The target is a CHY-type domain-containing protein from Debaryomycetaceae.

Target sequence: MTKSEFQIQKISPNISLIGQLVDNHTRCTHYHTKLDIIAIKFKCCNNYYPCFKCHQESTNHEPDRFDKNDNTTKAVLCGNCVNELTVTEYLNCGYTCTYCGGQFNPGCSLHYEIYFNN

Starting binder sequence: SWIRRMLRYAIDRPDDGLWMSRFAIRRGASRSDLEAIREYLRRLRRAGKSPKEADRVYRMVEAALRRLN

In silico complex, binder last:
Amino acid sequence: MTKSEFQIQKISPNISLIGQLVDNHTRCTHYHTKLDIIAIKFKCCNNYYPCFKCHQESTNHEPDRFDKNDNTTKAVLCGNCVNELTVTEYLNCGYTCTYCGGQFNPGCSLHYEIYFNN
Amino acid sequence: SWIRRMLRYAIDRPDDGLWMSRFAIRRGASRSDLEAIREYLRRLRRAGKSPKEADRVYRMVEAALRRLN
Repeated sequence: MTKSEFQIQKISPNISLIGQLVDNHTRCTHYHTKLDIIAIKFKCCNNYYPCFKCHQESTNHEPDRFDKNDNTTKAVLCGNCVNELTVTEYLNCGYTCTYCGGQFNPGCSLHYEIYFNN
Repeated sequence: SWIRRMLRYAIDRPDDGLWMSRFAIRRGASRSDLEAIREYLRRLRRAGKSPKEADRVYRMVEAALRRLN
């Protein structure tokens, strides 16, 4: 059994993904089903994490989240095509990436209050 | 605090709530946060949503509270 360590993947010069990553499609040791292909940007550090557990494990600060009504800030990363969505674009997408058609996990809706403020 | 807010939403996801509770305890949660975790665990039990692992986490939070006295 291999001990997991946090990784930093630079997706582009301005996009870093941090977590216990298990592939190149934003899956992590905590959530790695076929549909677990998003990462969330946290306002407190402006980095993407596959999930809130990855954020808490890799940081020593309290999370600050973007507003659930934010329609200008790119804060969700599609792990399938690496395009970014705003918070409202993601929340209104019907669990389907608007750029590539990749299917997102509908179960993430139970975490919306954890990932987005309000 | 932030942990208190998140545990409110974890009633329907007890596996995530237990994860957050264990993580906070391991990181040396304050008395206030430990009390919030204990209340979360009591709410899970009252709601009939308490998984088998919750009893162990409850004992962890109780032990942590004792160490702060």

All structures and effects on binding here are a model's predictions, presumably sensible but never measured.

## Variant 1

Q: What happens when the binder takes the mutations M to I at position 6, D to M at position 12 and R to P at position 13?

A: A predicted gain makes this the best design so far. In the loop, M12 lies against target I114, where D12 had no lasting contact. P13 keeps touching target L110 but gives up a hydrogen bond to target H111, while I6 in helix 1 only grazes the surface. The new hydrophobic contact may help, though no mutation is isolated.

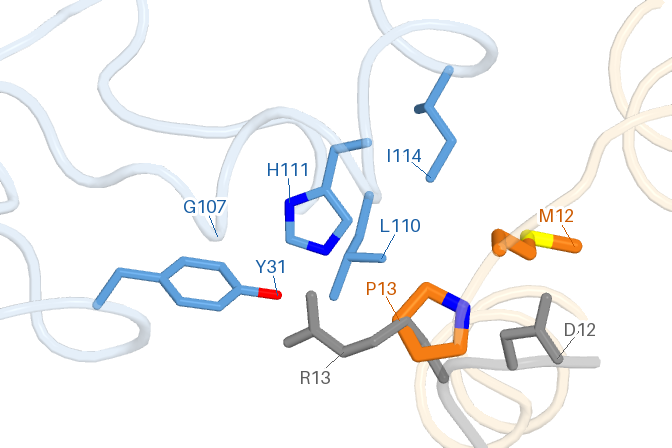
R to P at position 13 and D to M at position 12 near target L110, H111 and I114, with old side chains gray, new ones orange and target residues blue. In every panel, a dashed line is a polar contact in that particular model; a bond that most other predictions lack is treated as absent in the text.

## Variant 2

Q: What about R to D at position 5 and E to D at position 62?

A: The pair gives a predicted loss and is dropped. In helix 1, D5 removes a positive charge near target R65 but finds no stable partner. Binder position 62, in helix 4, has none before or after. Binder M12 and W19 lose packing, for reasons the contacts leave unclear.

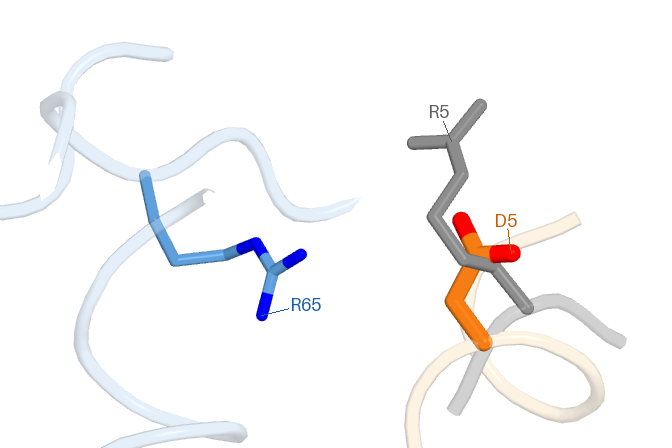
R to D at position 5, beside target R65.

## Variant 3

Q: How do I to M at position 11 and M to S at position 20 fare?

A: The predicted loss is large, and the binder cannot be placed reliably. In helix 2, M20 rested on target F52 and I114, a hydrophobic patch that small, polar serine probably covers poorly. The loop mutation may also contribute.

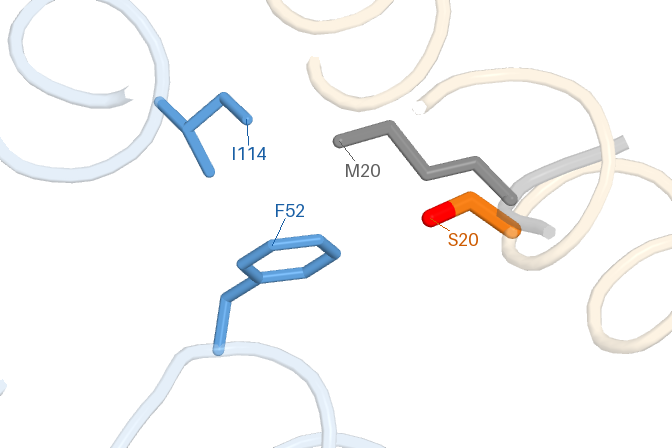
M to S at position 20, overlaid on the earlier pose near target F52 and I114.

## Variant 4

Q: What follows from Y to K at position 9 and P to L at position 14?

A: Both carry forward, with a predicted gain. In helix 1, Y9 only brushed target E113, whereas the long, positive K9 lies against it and forms a salt bridge. L14 makes no lasting target contact, but replacing proline could affect helix 2.

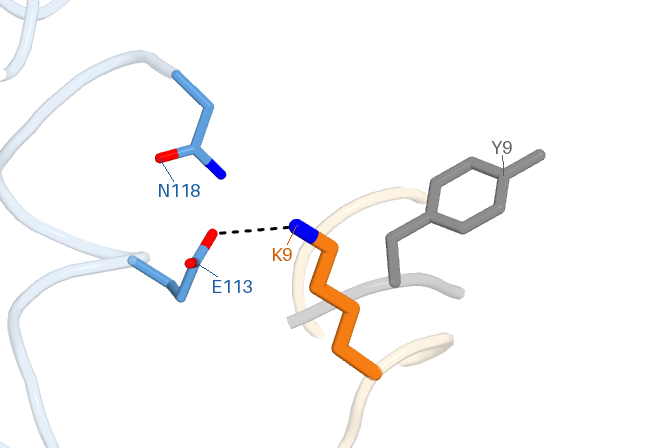
Y to K at position 9, near target E113 and N118.

## Variant 5

Q: What does R to D at position 5 do alongside F to Y at position 23?

A: It yields a predicted gain, and both mutations stay. This time D5 forms a salt bridge with target R65. In helix 2, Y23 preserves the ring's packing against target Q56 and E57 and adds a hydrogen bond to the Q56 backbone. Given variant 2, any benefit from D5 seems to depend on context.

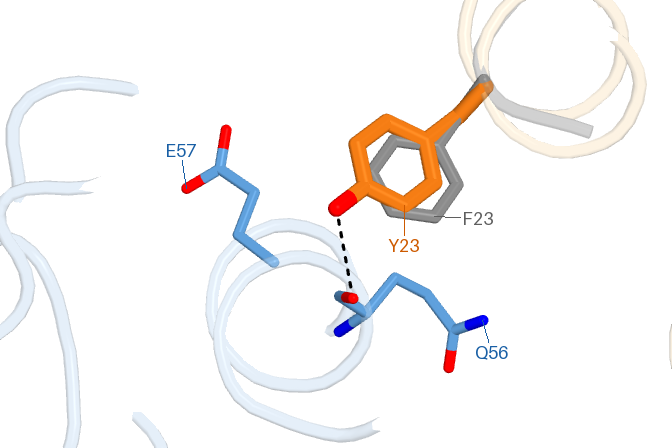
F to Y at position 23, beside target Q56 and E57.

## Variant 6

Q: How does the binder respond to K to E at position 9 and P to Y at position 13?

A: It suffers a large predicted loss, with no dependable binding position. E9 would put a negative charge near the target's acidic E113, and bulky tyrosine may not fit where P13 met target L110.

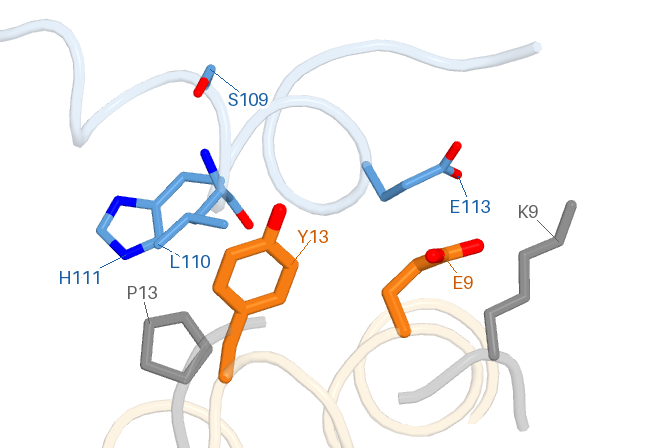
K to E at position 9 and P to Y at position 13, overlaid on the earlier pose near target L110 and E113.

## Variant 7

Q: What comes of I to T at position 6 and I to N at position 11?

A: A large predicted loss results. The isoleucines sat against target I114 and E113, respectively, while their smaller, polar replacements merely skim the target. Binder D5 also loses its salt bridge, although R27 gains a hydrogen bond to target N60. Nonpolar bulk probably matters at one or both positions.

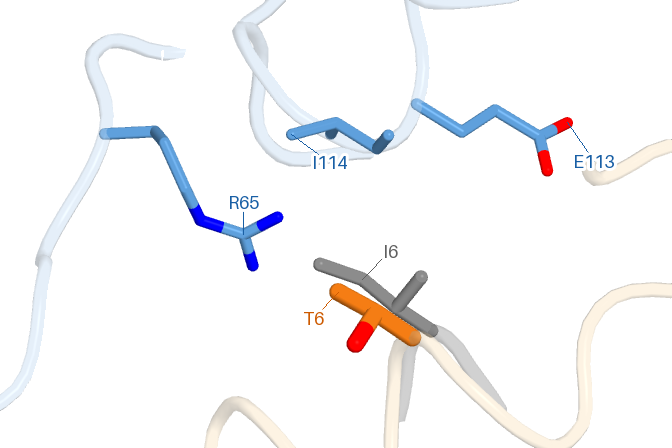
I to T at position 6, near target R65, E113 and I114.

## Variant 8

Q: What if helix 2 takes W to Y at position 19 and M to F at position 20?

A: The outcome is a large predicted loss. Y19 hydrogen-bonds to target E57 but lacks tryptophan's contacts with target F52 and Q56. F20 touches target F52 and K53. Binder W2 loses its hydrogen bonds, suggesting that the new rings shift how the binder sits.

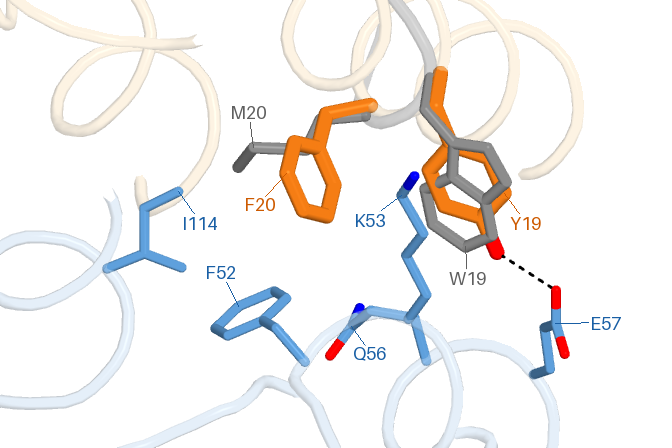
W to Y at position 19 and M to F at position 20, near target F52, K53, Q56 and E57.

## Variant 9

Q: Where do I to L at position 11, D to K at position 16 and Y to F at position 23 lead?

A: They lead to a large predicted loss and an uncertain placement. In helix 2, D16 hydrogen-bonded to target Y31 and H111 and paired with target K53, which lysine would likely repel. F23 also lacks tyrosine's hydroxyl, so the charge reversal may not act alone.

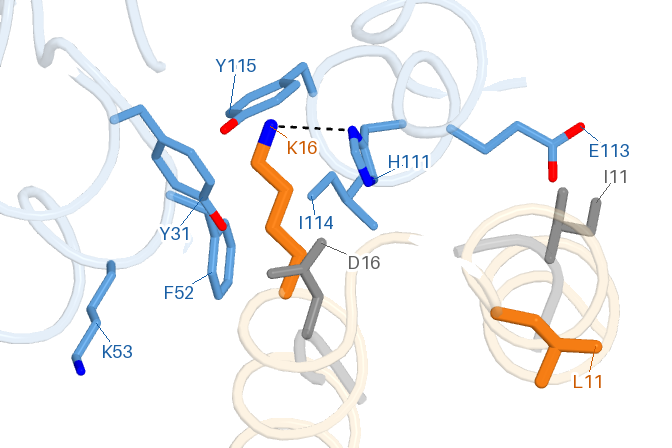
D to K at position 16 and I to L at position 11, near target Y31, K53, H111 and E113.

## Variant 10

Q: What about D to Y at position 5, M to E at position 12 and Y to F at position 23?

A: Together they bring a large predicted loss. Y5 forfeits the salt bridge to target R65, charged E12 leaves the hydrophobic target I114, and F23 cannot hydrogen-bond to the backbone of target Q56. Any of these could contribute.

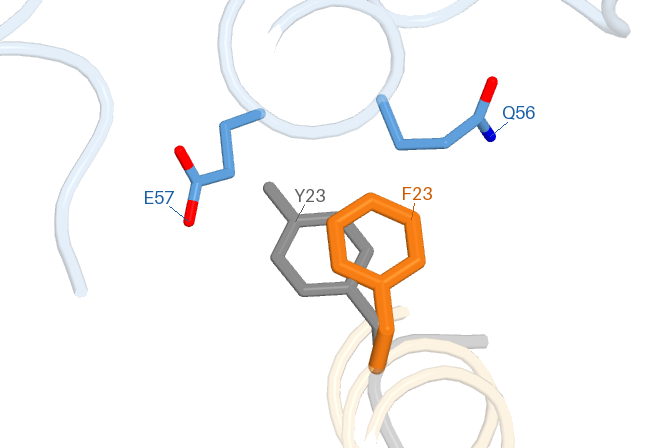
Y to F at position 23, beside target Q56 and E57.

## Variant 11

Q: How do W to Y at position 19 and R to Y at position 27 fare in helix 2?

A: A large loss is predicted. Y19 again hydrogen-bonds to target E57, but its packing shrinks to target K53. Y27 loses arginine's hydrogen bond to the backbone of target T59. Together with variant 8, this suggests that tryptophan's broad ring matters, though Y19 is never tested alone.

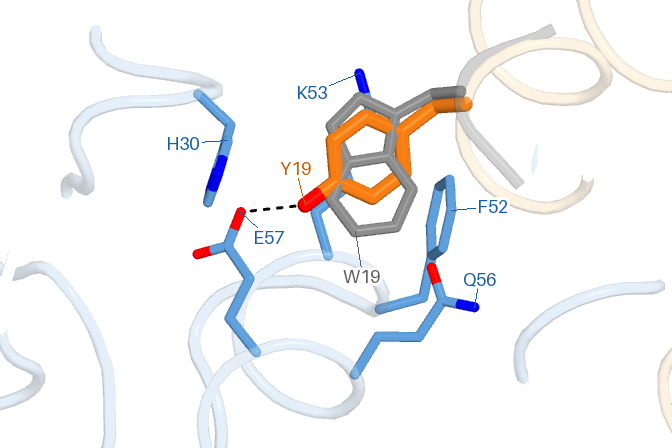
W to Y at position 19, near target F52, K53, Q56 and E57.

## Variant 12

Q: What happens with W to R at position 2, P to T at position 13 and R to E at position 27?

A: There is a large predicted loss, and no convincing arrangement emerges. In helix 1, W2 nestled among target F52, Q56, P63, R65 and I114. Arginine probably fills that space poorly and may repel R65. The other mutations could disturb contacts with target L110 and T59.

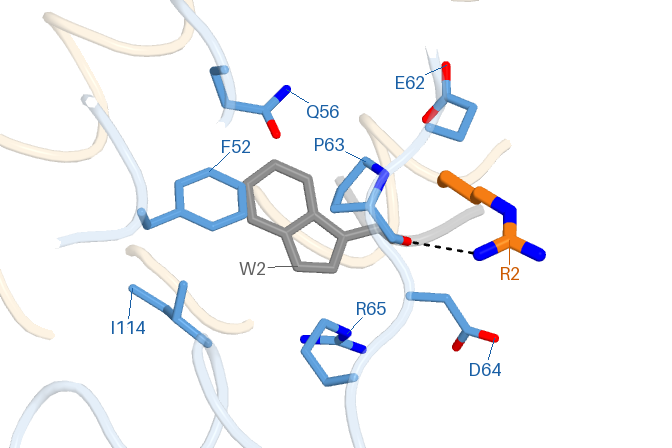
W to R at position 2, among target F52, Q56, P63, R65 and I114.

## Variant 13

Q: What do I to V at position 11 and Y to H at position 23 do?

A: They give a predicted gain and become part of the best design so far. V11 still rests against target E113. H23 retains the packing and backbone hydrogen bond with target Q56, but no longer lies against target E57. These similar contacts do not explain the gain.

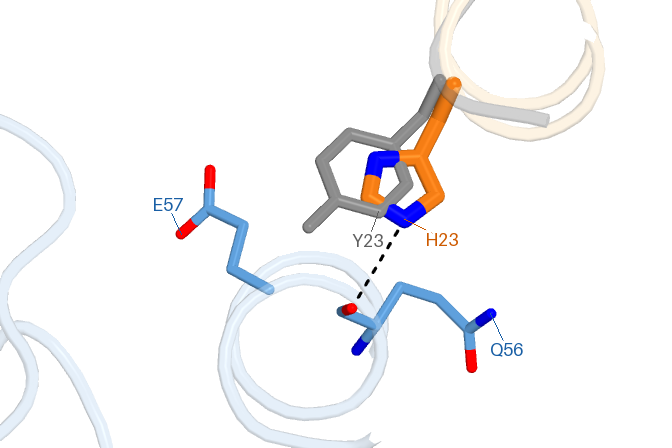
Y to H at position 23, beside target Q56 and E57.

## Variant 14

Q: What follows from I to A at position 6 and V to I at position 11?

A: The variant shows a predicted loss and is set aside. A6 hardly reaches target I114, and I11 moves its packing from target E113 to L110. The shorter side chain at position 6 is a plausible cause, but this also undoes part of variant 13.

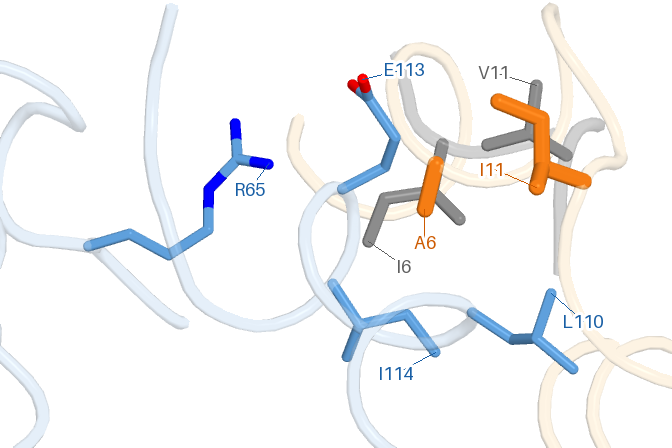
I to A at position 6 and V to I at position 11, near target L110, E113 and I114.

## Variant 15

Q: How about W to Y at position 2 and R to G at position 27?

A: The predicted loss is large. Y2 stays against target P63 and R65 but loses tryptophan's contacts with target F52, Q56 and I114. Glycine removes the hydrogen bonds from R27 to target Q56, T59 and N60, and may loosen helix 2.

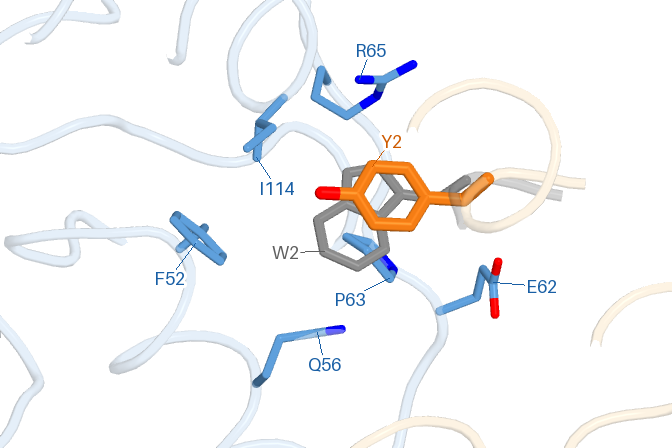
W to Y at position 2, among target F52, Q56, P63, R65 and I114.

## Variant 16

Q: What comes of S to Y at position 1, D to W at position 5 and D to N at position 16?

A: They produce a large predicted loss, leaving the binder's placement unresolved. The terminal S1 only grazed target E62, but D5 and D16 formed salt bridges with target R65 and K53. Losing those charges may be the cause, even though asparagine keeps roughly the shape of aspartate.

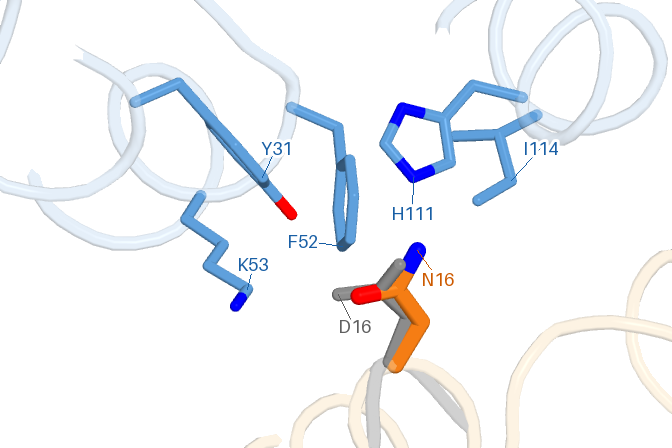
D to N at position 16, overlaid on the earlier pose near target Y31, K53 and H111.

## What the target wants

The best design overall is variant 13, a large predicted gain over the start, built through variants 1, 4 and 5.

Final sequence: SWIRDILRKAVMPLDDGLWMSRHAIRRGASRSDLEAIREYLRRLRRAGKSPKEADRVYRMVEAALRRLN

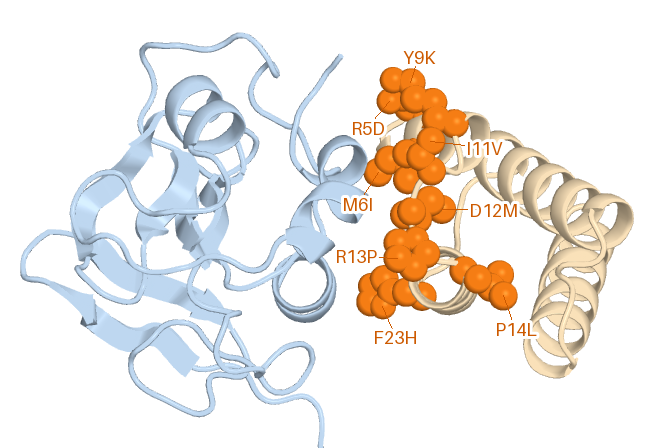
The final complex, with the target pale blue, the binder pale orange and side chains that differ from the start as orange spheres.

Because mutations come in groups, each position's role is an inference. The predictions favor tryptophan at binder positions 2 and 19, with W2 reaching from target F52 to R65 and W19 covering target K53, Q56 and E57. They also favor nonpolar I6, M12 and M20 around target I114, and compact V11 and P13 in the loop.

Among polar groups, they favor acidic D16 facing target Y31, K53 and H111, basic K9 facing target E113 and, in this context, acidic D5 facing target R65. A hydrogen-bonding ring at binder position 23 and arginine at position 27 suit the target's backbone at Q56 and T59.

The predictions argue against shrinking either tryptophan, making the nonpolar contacts small or polar, removing the backbone hydrogen bonds, or neutralizing or reversing the paired charges.